# Mutating a minibinder against a Pseudomonas Tsi6 domain-containing protein

The target was a Tsi6 domain-containing protein from Pseudomonas.

Target sequence: MLLPGAEVKGLDHEECLALIECAEDAQDQLMSLLALLVSAERKRPSPNDSLISEWNDLLQLSIDLEIALPGSDVSTYEKTIAIFRSESSKLERQIGLHYKSSEDGI

Starting binder: PKYDRRIYRLFVLLILLIINKLQPIAEEIEKEIEEFPDPEERAKSKKKINKTINPIIDILLDIVVILPSIYEESRR

Backbone model:
């Protein structure tokens, strides 16, 4: 049974909240990128259905991973966060224009 | 601090679940339309779905794109 604010096994309350919010923030970044890509592609004159399908599969994966998090342990949270961040990085490289990493102006 | 984060996360999850239900339905309908033998009937049916279910999906996707930014602004 899913509980809002479910505890992460092995952590105190403050550590649990920090990890949960980290996972939520990582998912927000991924879902925003995916929604942007799907929305933009759907609005093109000749949408690429294969790209839309790939992005929707990833969106569904992110939902499935989020739903599985309540009641899991730290390892599961960390793996899920890593997946969200890795996929976000891949999508940002594909977009290119929406992310500018640090400039070497030191 | 506000309790808003829990309500926000539930709202996000609900929107994503709705999108995931609507997109397969729209995709199935579009596949069936492509099987129509008459090109004029295909065009008419595509226009109808583009005026009904597809705008709903597009609106929900647009909400998901901006919702995290709106939430972060409301916290300041």
């Amino acid at each position: 049974m899913l509980l809002p604010g479910a505890e992460v096994k092995g952590l105190d309350h403050e550590e649990c909240l920090a990890l949960i919010e980290c996972a939520e923030d990582a998912q927000d970044q991924l879902m925003s990128l995916l929604a942007l890509l799907v929305s933009a592609e759907r609005k093109r004159p000749s949408p690429n259905d294969s790209l839309i399908s790939e992005w929707n599969d990833l969106l569904q994966l992110s939902i499935d991973l989020e739903i599985a998090l309540p009641g899991s342990d730290v390892s599961t949270y960390e793996k899920t966060i890593a997946i969200f961040r890795s996929e976000s990085s891949k999508l940002e490289r594909q977009i290119g224009l929406h992310y500018k990493s640090s400039e070497d102006g030191i | 601090p506000k309790y808003d984060r829990r309500i926000y996360r539930l709202f996000v999850l609900l929107i994503l679940l709705i999108i995931n239900k609507l997109q397969p339905i729209a995709e199935e309908i579009e596949k069936e339309i492509e099987e129509f033998p008459d090109p004029e009937e295909r065009a008419k049916s595509k226009k109808k779905i583009n005026k009904t279910i597809n705008p709903i999906i597009d609106i929900l996707l647009d909400i998901v794109v901006i919702l995290p930014s709106i939430y972060e602004e409301s916290r300041r």

All structures and binding changes described here were predicted by computer, not measured in the lab.

## Asn20 to Leu, Pro68 to Asn, Tyr71 to Leu

In the starting binder, the first reference, Asn20 in helix 1 hydrogen-bonded to the target's Gln60. In helix 2, Pro68 lay against target Asp28 and Met31, while Tyr71 had no lasting contact.

With these mutations, the binder was predicted to bind more avidly, and it became the reference. Leu20 rested on target Asn56, Leu59 and Gln60, Asn68 touched Ser32, and Leu71 stayed clear. Added nonpolar packing and removal of a helix-straining proline were both plausible causes.

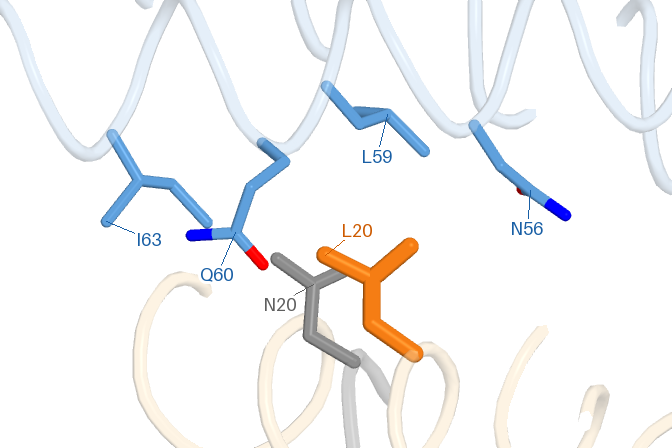
Asn20 to Leu, with the old side chain gray, the new one orange, and target Asn56, Leu59, Gln60 and Ile63 blue. Here and below, any dashes link polar atoms that lie close in one sampled model; the discussion ignores those that don't recur across predictions.

## Arg6 to Lys, Arg9 to Thr, Leu61 to Val

In helix 1, Arg6 touched target Met1 and paired with Glu24, while Arg9 lay along Glu24, formed a salt bridge with Asp28 and hydrogen-bonded to Gln27. Leu61, in helix 2, covered target Val38 and Ser39.

There was reason to expect much weaker binding, and the reference stayed. No reliable complex emerged. Threonine lacks arginine's reach and charge, and valine is shorter than leucine, so either could have mattered.

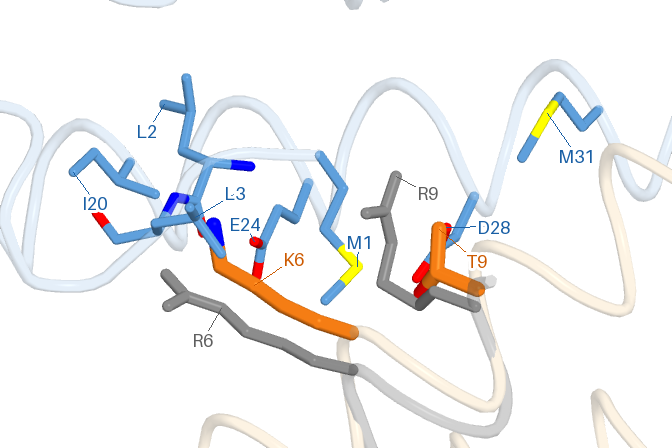
Arg9 to Thr and Arg6 to Lys, superimposed on the reference pose near target Met1, Glu24 and Asp28.

## Tyr3 to Ile, Leu16 to Arg

Both positions lay in helix 1. Tyr3 made no stable contact, whereas Leu16 nestled against target Met31 and Leu59.

The change seemed to hurt predicted binding badly and was dropped. Ile3 made no contact either, and Arg16 touched target Met31, Ala35 and Leu59. Despite its extra contact, arginine probably paid heavily for bringing a charge into hydrophobic surroundings.

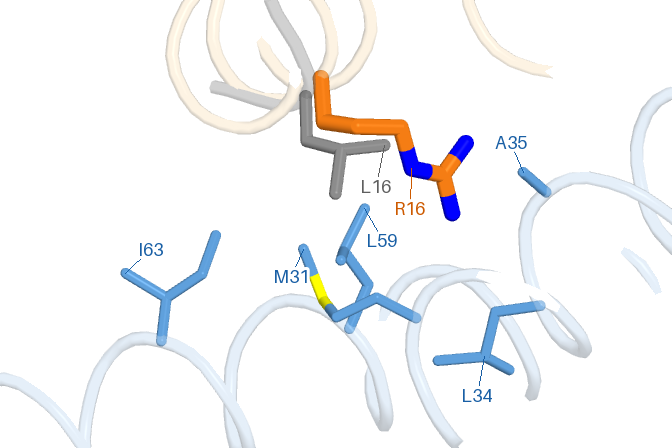
Leu16 to Arg among target Met31, Ala35 and Leu59.

## Arg5 to Glu, Arg6 to Tyr

These neighbors in helix 1 each held a salt bridge, Arg5 with target Asp25 and Arg6 with Glu24. Arg6 also touched Met1.

The mutations likely made a looser binder in the prediction and were discarded. Glu5 lost touch with the target, while Tyr6 stayed on Met1 and hydrogen-bonded to the backbone of Leu2. Giving up two positive charges and adding a negative one presumably suited this acidic patch poorly.

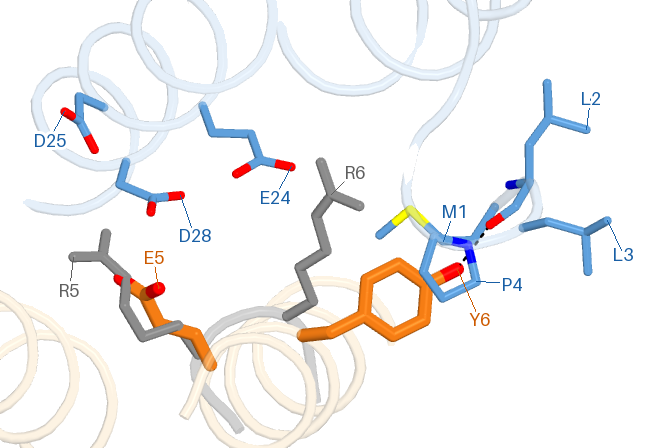
Arg5 to Glu and Arg6 to Tyr near target Met1, Leu2, Glu24 and Asp25.

## Leu16 to Glu, Leu20 to Tyr, Leu61 to Ile

In helix 1, Leu16 contacted target Met31 and Leu59, and Leu20 contacted Asn56, Leu59 and Gln60. Across in helix 2, Leu61 met Val38 and Ser39.

This mutant was predicted to bind far less avidly and was set aside. Its placement was too uncertain to read contacts. Glu16 again put a charge on a hydrophobic patch, although tyrosine's bulk or isoleucine's branching might also have interfered.

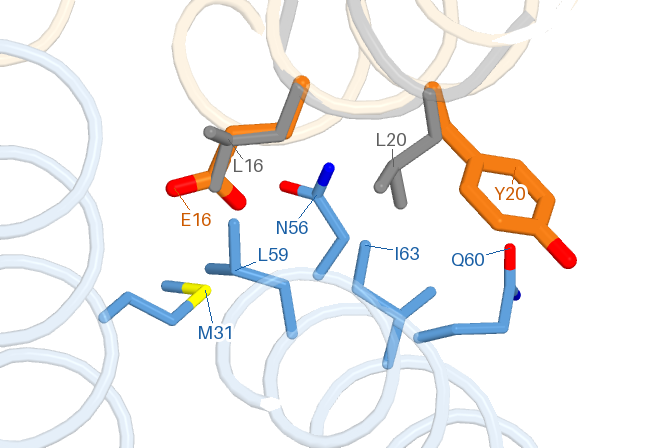
Leu20 to Tyr and Leu16 to Glu, overlaid on the reference pose beside target Met31, Leu59 and Gln60.

## Tyr3 to Ser, Gln23 to Leu, Ile57 to Tyr

Tyr3 sat clear of the target, and Gln23, farther along helix 1, hydrogen-bonded to target Asn56. Ile57 in helix 2 leaned on Arg42.

Weaker binding was expected, so the reference held. Ser3 remained free, Leu23 touched target Asn56, and Tyr57 reached Val38 and Arg42 while hydrogen-bonding to Asn56. Losing glutamine's hydrogen bond may have cost something, but the contacts offered no clear explanation.

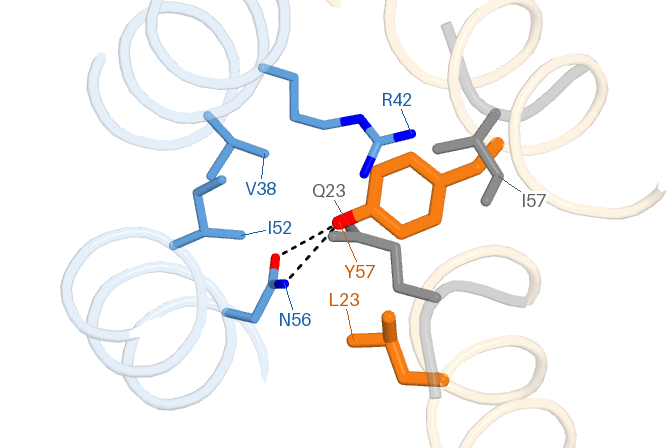
Ile57 to Tyr and Gln23 to Leu around target Val38, Arg42 and Asn56.

## Arg6 to Asp, Val65 to Ile

Arg6 in helix 1 touched target Met1 and formed a salt bridge with Glu24. Val65 in helix 2 rested on Leu36.

The change seemed to help predicted binding, and this mutant became the reference. Ile65 covered both Ala35 and Leu36 of the target, while Asp6 sat near the similarly charged Glu24. Isoleucine's extra carbon may have improved packing enough to outweigh that repulsion, though neither mutation was tested alone.

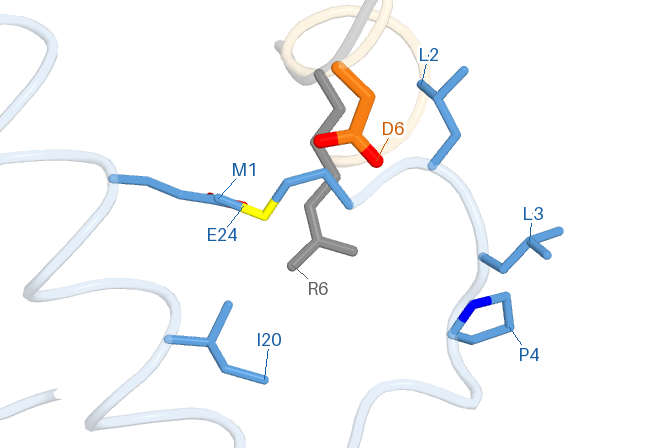
Arg6 to Asp near target Met1 and Glu24.

## Asp6 to Tyr, Leu17 to His, Ile57 to Asn

In helix 1, Asp6 lay near target Glu24 and Leu17 pressed against Ile63. Ile57, in helix 2, contacted Arg42.

The modelled result was a much looser binder, which was not kept. It found no dependable position on the target. Tyr6 had appeared earlier in an intact complex, so suspicion fell more on replacing two nonpolar contacts with polar side chains.

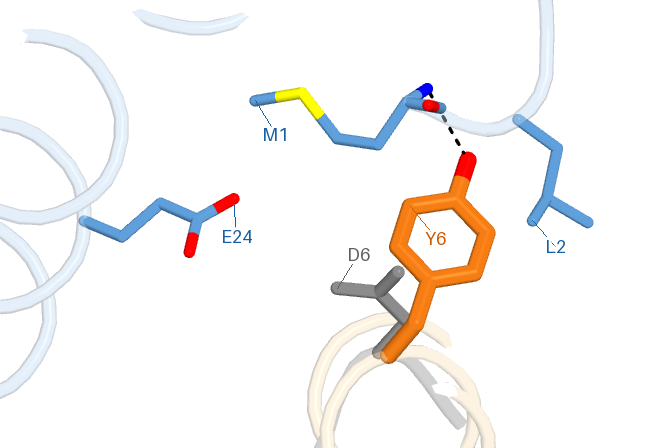
Asp6 to Tyr beside target Met1, Leu2 and Glu24.

## Leu10 to Trp, Gln23 to Tyr

Within helix 1, Leu10 had no regular target partner, and Gln23 hydrogen-bonded to target Asn56.

With these mutations, the binder was predicted to bind less avidly, leaving the reference unchanged. Trp10 made no contact, while Tyr23 touched target Arg42, Ile52 and Asn56 and hydrogen-bonded to Arg42. As with Leu23, the hydrogen bond to Asn56 was gone, and the new contacts may not have compensated.

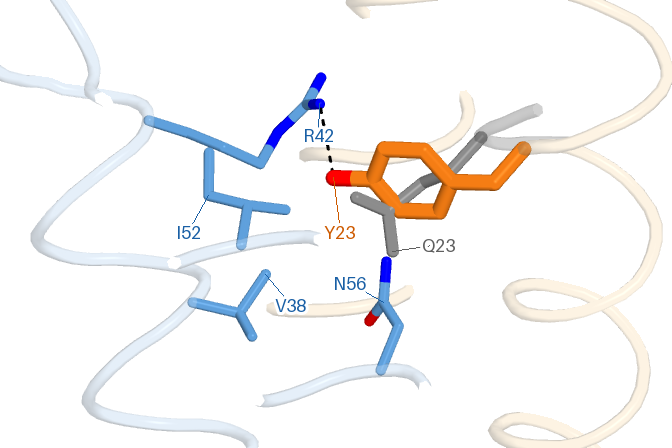
Gln23 to Tyr among target Arg42, Ile52 and Asn56.

## Asp6 to Arg, Leu20 to Val, Leu61 to Asp

In helix 1, Asp6 neighbored target Glu24, and Leu20 spanned Asn56, Leu59 and Gln60. Leu61 in helix 2 lay on Val38 and Ser39.

There was reason to expect far weaker binding, and the mutant was dropped. No trustworthy complex formed. Arg6 had been tolerated before, so the likelier causes were shortening position 20 and placing a charge against target Val38.

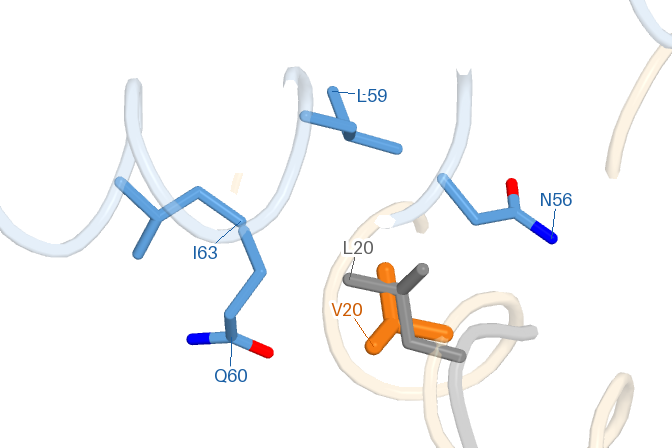
Leu20 to Val facing target Asn56, Leu59 and Gln60.

## Arg9 to Asn, Ile65 to Leu, Arg75 to Lys

Arg9 in helix 1 now formed salt bridges with target Glu24, Asp28 and Glu66, plus a hydrogen bond to Gln27. In helix 2, Ile65 covered Ala35 and Leu36, and Arg75 touched Asp25.

The change seemed to hurt predicted binding severely and was not retained. The binder's placement became uncertain. Two substitutions were conservative, which pointed toward Asn9, too short and uncharged to maintain arginine's network.

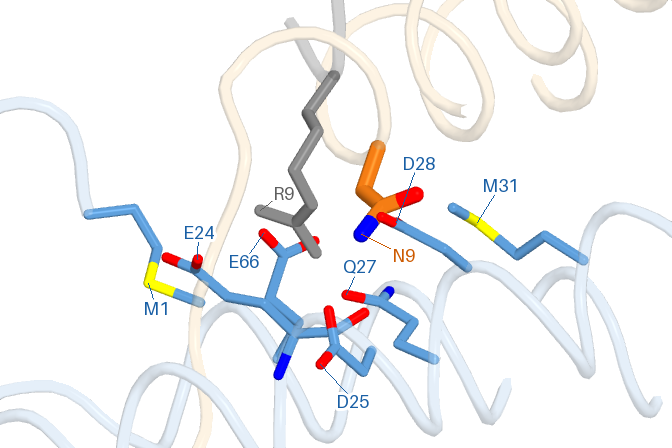
Arg9 to Asn, superimposed on the reference pose near target Glu24, Gln27, Asp28 and Glu66.

## Lys51 to Glu, Asn54 to Asp, Arg75 to Lys

All three sat in helix 2. Lys51 had no lasting contact, Asn54 shared a backbone hydrogen bond with target Arg42, and Arg75 lay against Asp25.

The mutant was predicted to be neither tighter nor looser, so the reference stayed. Glu51 remained free, Asp54 added a salt bridge to target Arg42, and Lys75 paired with Asp25 and Asp28. These pairs may have added little because water competes for exposed charges.

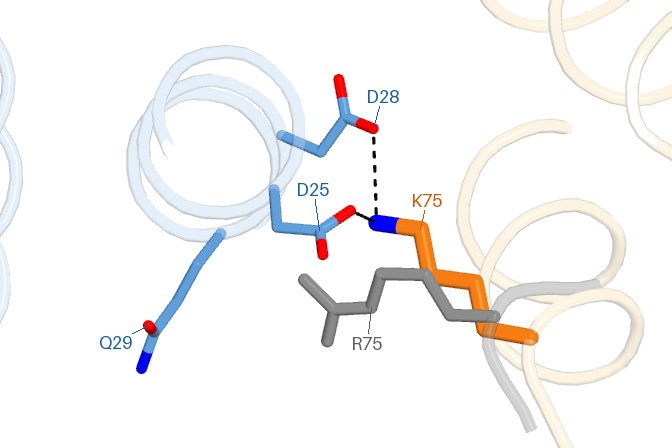
Arg75 to Lys near target Asp25 and Asp28.

## Leu20 to Val, Leu61 to Arg

Leu20 in helix 1 contacted target Asn56, Leu59 and Gln60, while Leu61 in helix 2 contacted Val38 and Ser39.

With both replaced, the binder was expected to bind much less avidly and was discarded. No convincing arrangement appeared. Arg61 would have brought a positive charge against target Val38 and close to Arg42, but Val20, present in an earlier collapse too, could equally have been responsible.

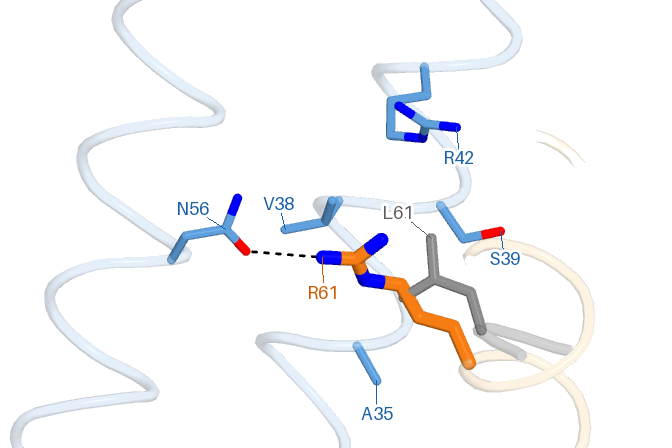
Leu61 to Arg beside target Val38, Ser39 and Arg42.

## Gln23 to Gly, Ile57 to Val, Ile65 to Trp

Gln23 in helix 1 hydrogen-bonded to target Asn56. In helix 2, Ile57 met Arg42, and Ile65 met Ala35 and Leu36.

The prediction was for far weaker binding, and the reference held. Contacts could not be assigned reliably. Glycine removes a side chain and tends to loosen helices, valine offers less surface, and tryptophan may have been too large.

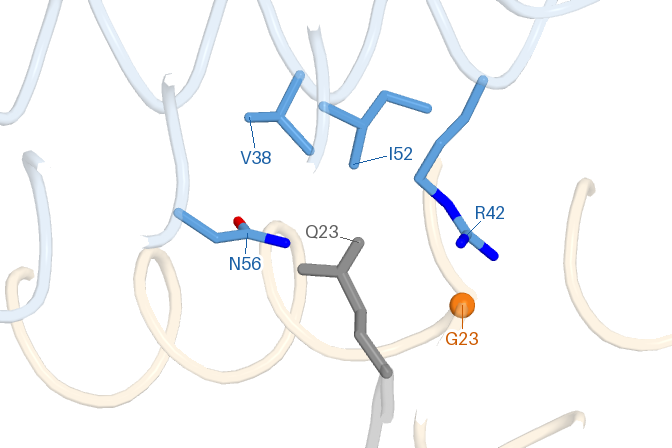
Gln23 to Gly, overlaid on the reference pose near target Arg42 and Asn56.

## Ile65 to Met, Asn68 to Tyr, Arg75 to Asp

Along helix 2, Ile65 touched target Ala35 and Leu36, Asn68 touched Ser32, and Arg75 touched Asp25.

The change seemed to hurt modelled binding and was dropped. Met65 additionally reached target Ser39, Tyr68 spread over Asp28, Met31 and Ser32, and Asp75 lost contact. Reversing a charge beside the target's aspartates may have outweighed the broader packing.

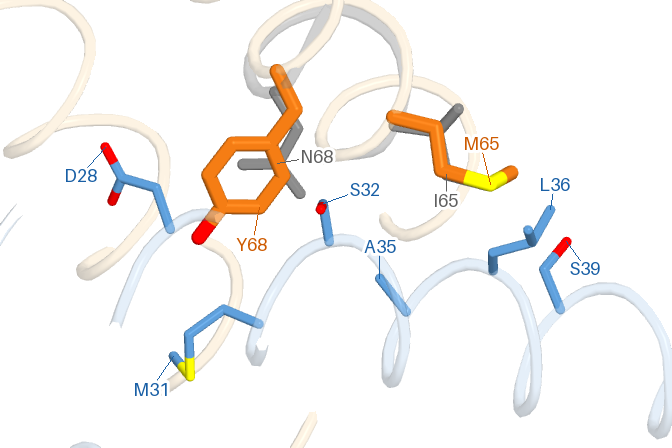
Ile65 to Met and Asn68 to Tyr along target Met31, Ser32, Ala35 and Leu36.

## Arg5 to Phe, Asn54 to Asp, Leu61 to Met

Arg5 in helix 1 paired with target Asp25. In helix 2, Asn54 had its backbone hydrogen bond with Arg42, and Leu61 rested on Val38 and Ser39.

The mutant was predicted to be a far looser binder and was not kept. It yielded no reliable complex. Asp54 had been tolerated earlier, which implicated the loss of Arg5's charge, Leu61's shape, or both.

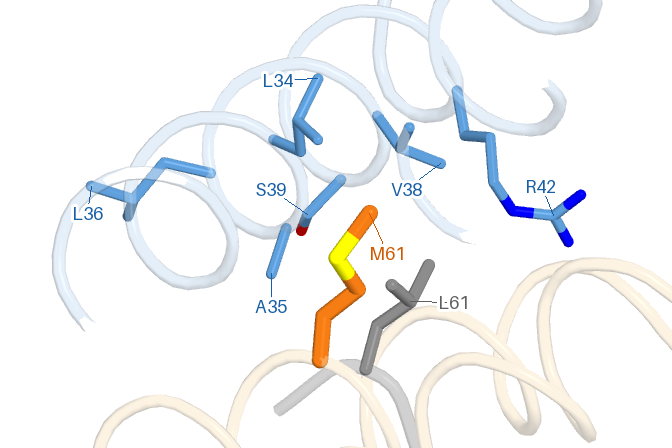
Leu61 to Met, superimposed on the reference pose by target Val38 and Ser39.

## Lys2 to Arg, Leu13 to Lys, Leu14 to Glu

In helix 1, Lys2 only grazed target Glu24, Leu13 lay against Ile63, and Leu14 had no consistent contact.

With these mutations, the binder was predicted to bind more avidly, and it became the reference. Arg2 formed salt bridges with target Glu21 and Glu24, Lys13 lay along Met31 and paired with Glu66, and Glu14 stayed free. Lysine's carbon chain probably preserved some packing while its tip reached an acid, although the gain belonged to all three mutations together.

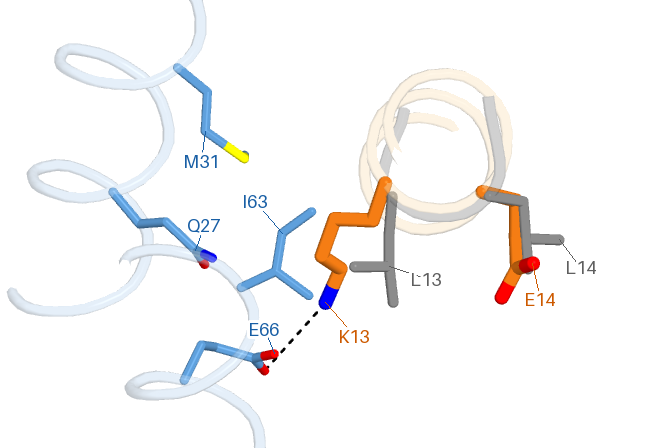
Leu13 to Lys and Leu14 to Glu near target Met31, Ile63 and Glu66.

## What the predictions favored

That last mutant was the best overall, with a confidently modelled interface and far better predicted binding than the start. It carried Arg2, Asp6, Lys13, Glu14, Leu20, Ile65, Asn68 and Leu71.

Final binder: PRYDRDIYRLFVKEILLIILKLQPIAEEIEKEIEEFPDPEERAKSKKKINKTINPIIDILLDIVIILNSILEESRR

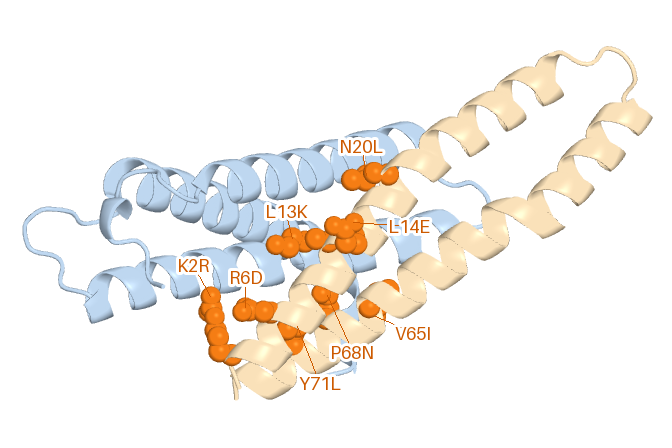
The final complex, with the target pale blue, the binder pale orange and the mutated side chains as orange spheres.

Because mutations always came in groups, each positional preference remained an inference. The predictions favored a core of aliphatic binder residues: Leu16 and Leu20 around target Met31 and Leu59, Leu17 on Ile63, Ile57 on Arg42, Leu61 on Val38, and Ile65 on Ala35 and Leu36. Every mutant that replaced Leu16, Leu20 or Leu61 fared far worse.

Around that core, they favored long, positive side chains at binder positions 2, 5, 9, 13 and 75, facing target Glu21, Glu24, Asp25, Asp28 and Glu66. Position 6 was an exception and tolerated aspartate. Binder Gln23 kept its hydrogen bond to target Asn56, while binder Asp58 and Asp62 complemented Arg42 and Lys43.

The predictions argued against putting charges in the core, shortening Arg9, reversing the charge at position 5 or 75, and adding aromatic bulk merely to make more contacts.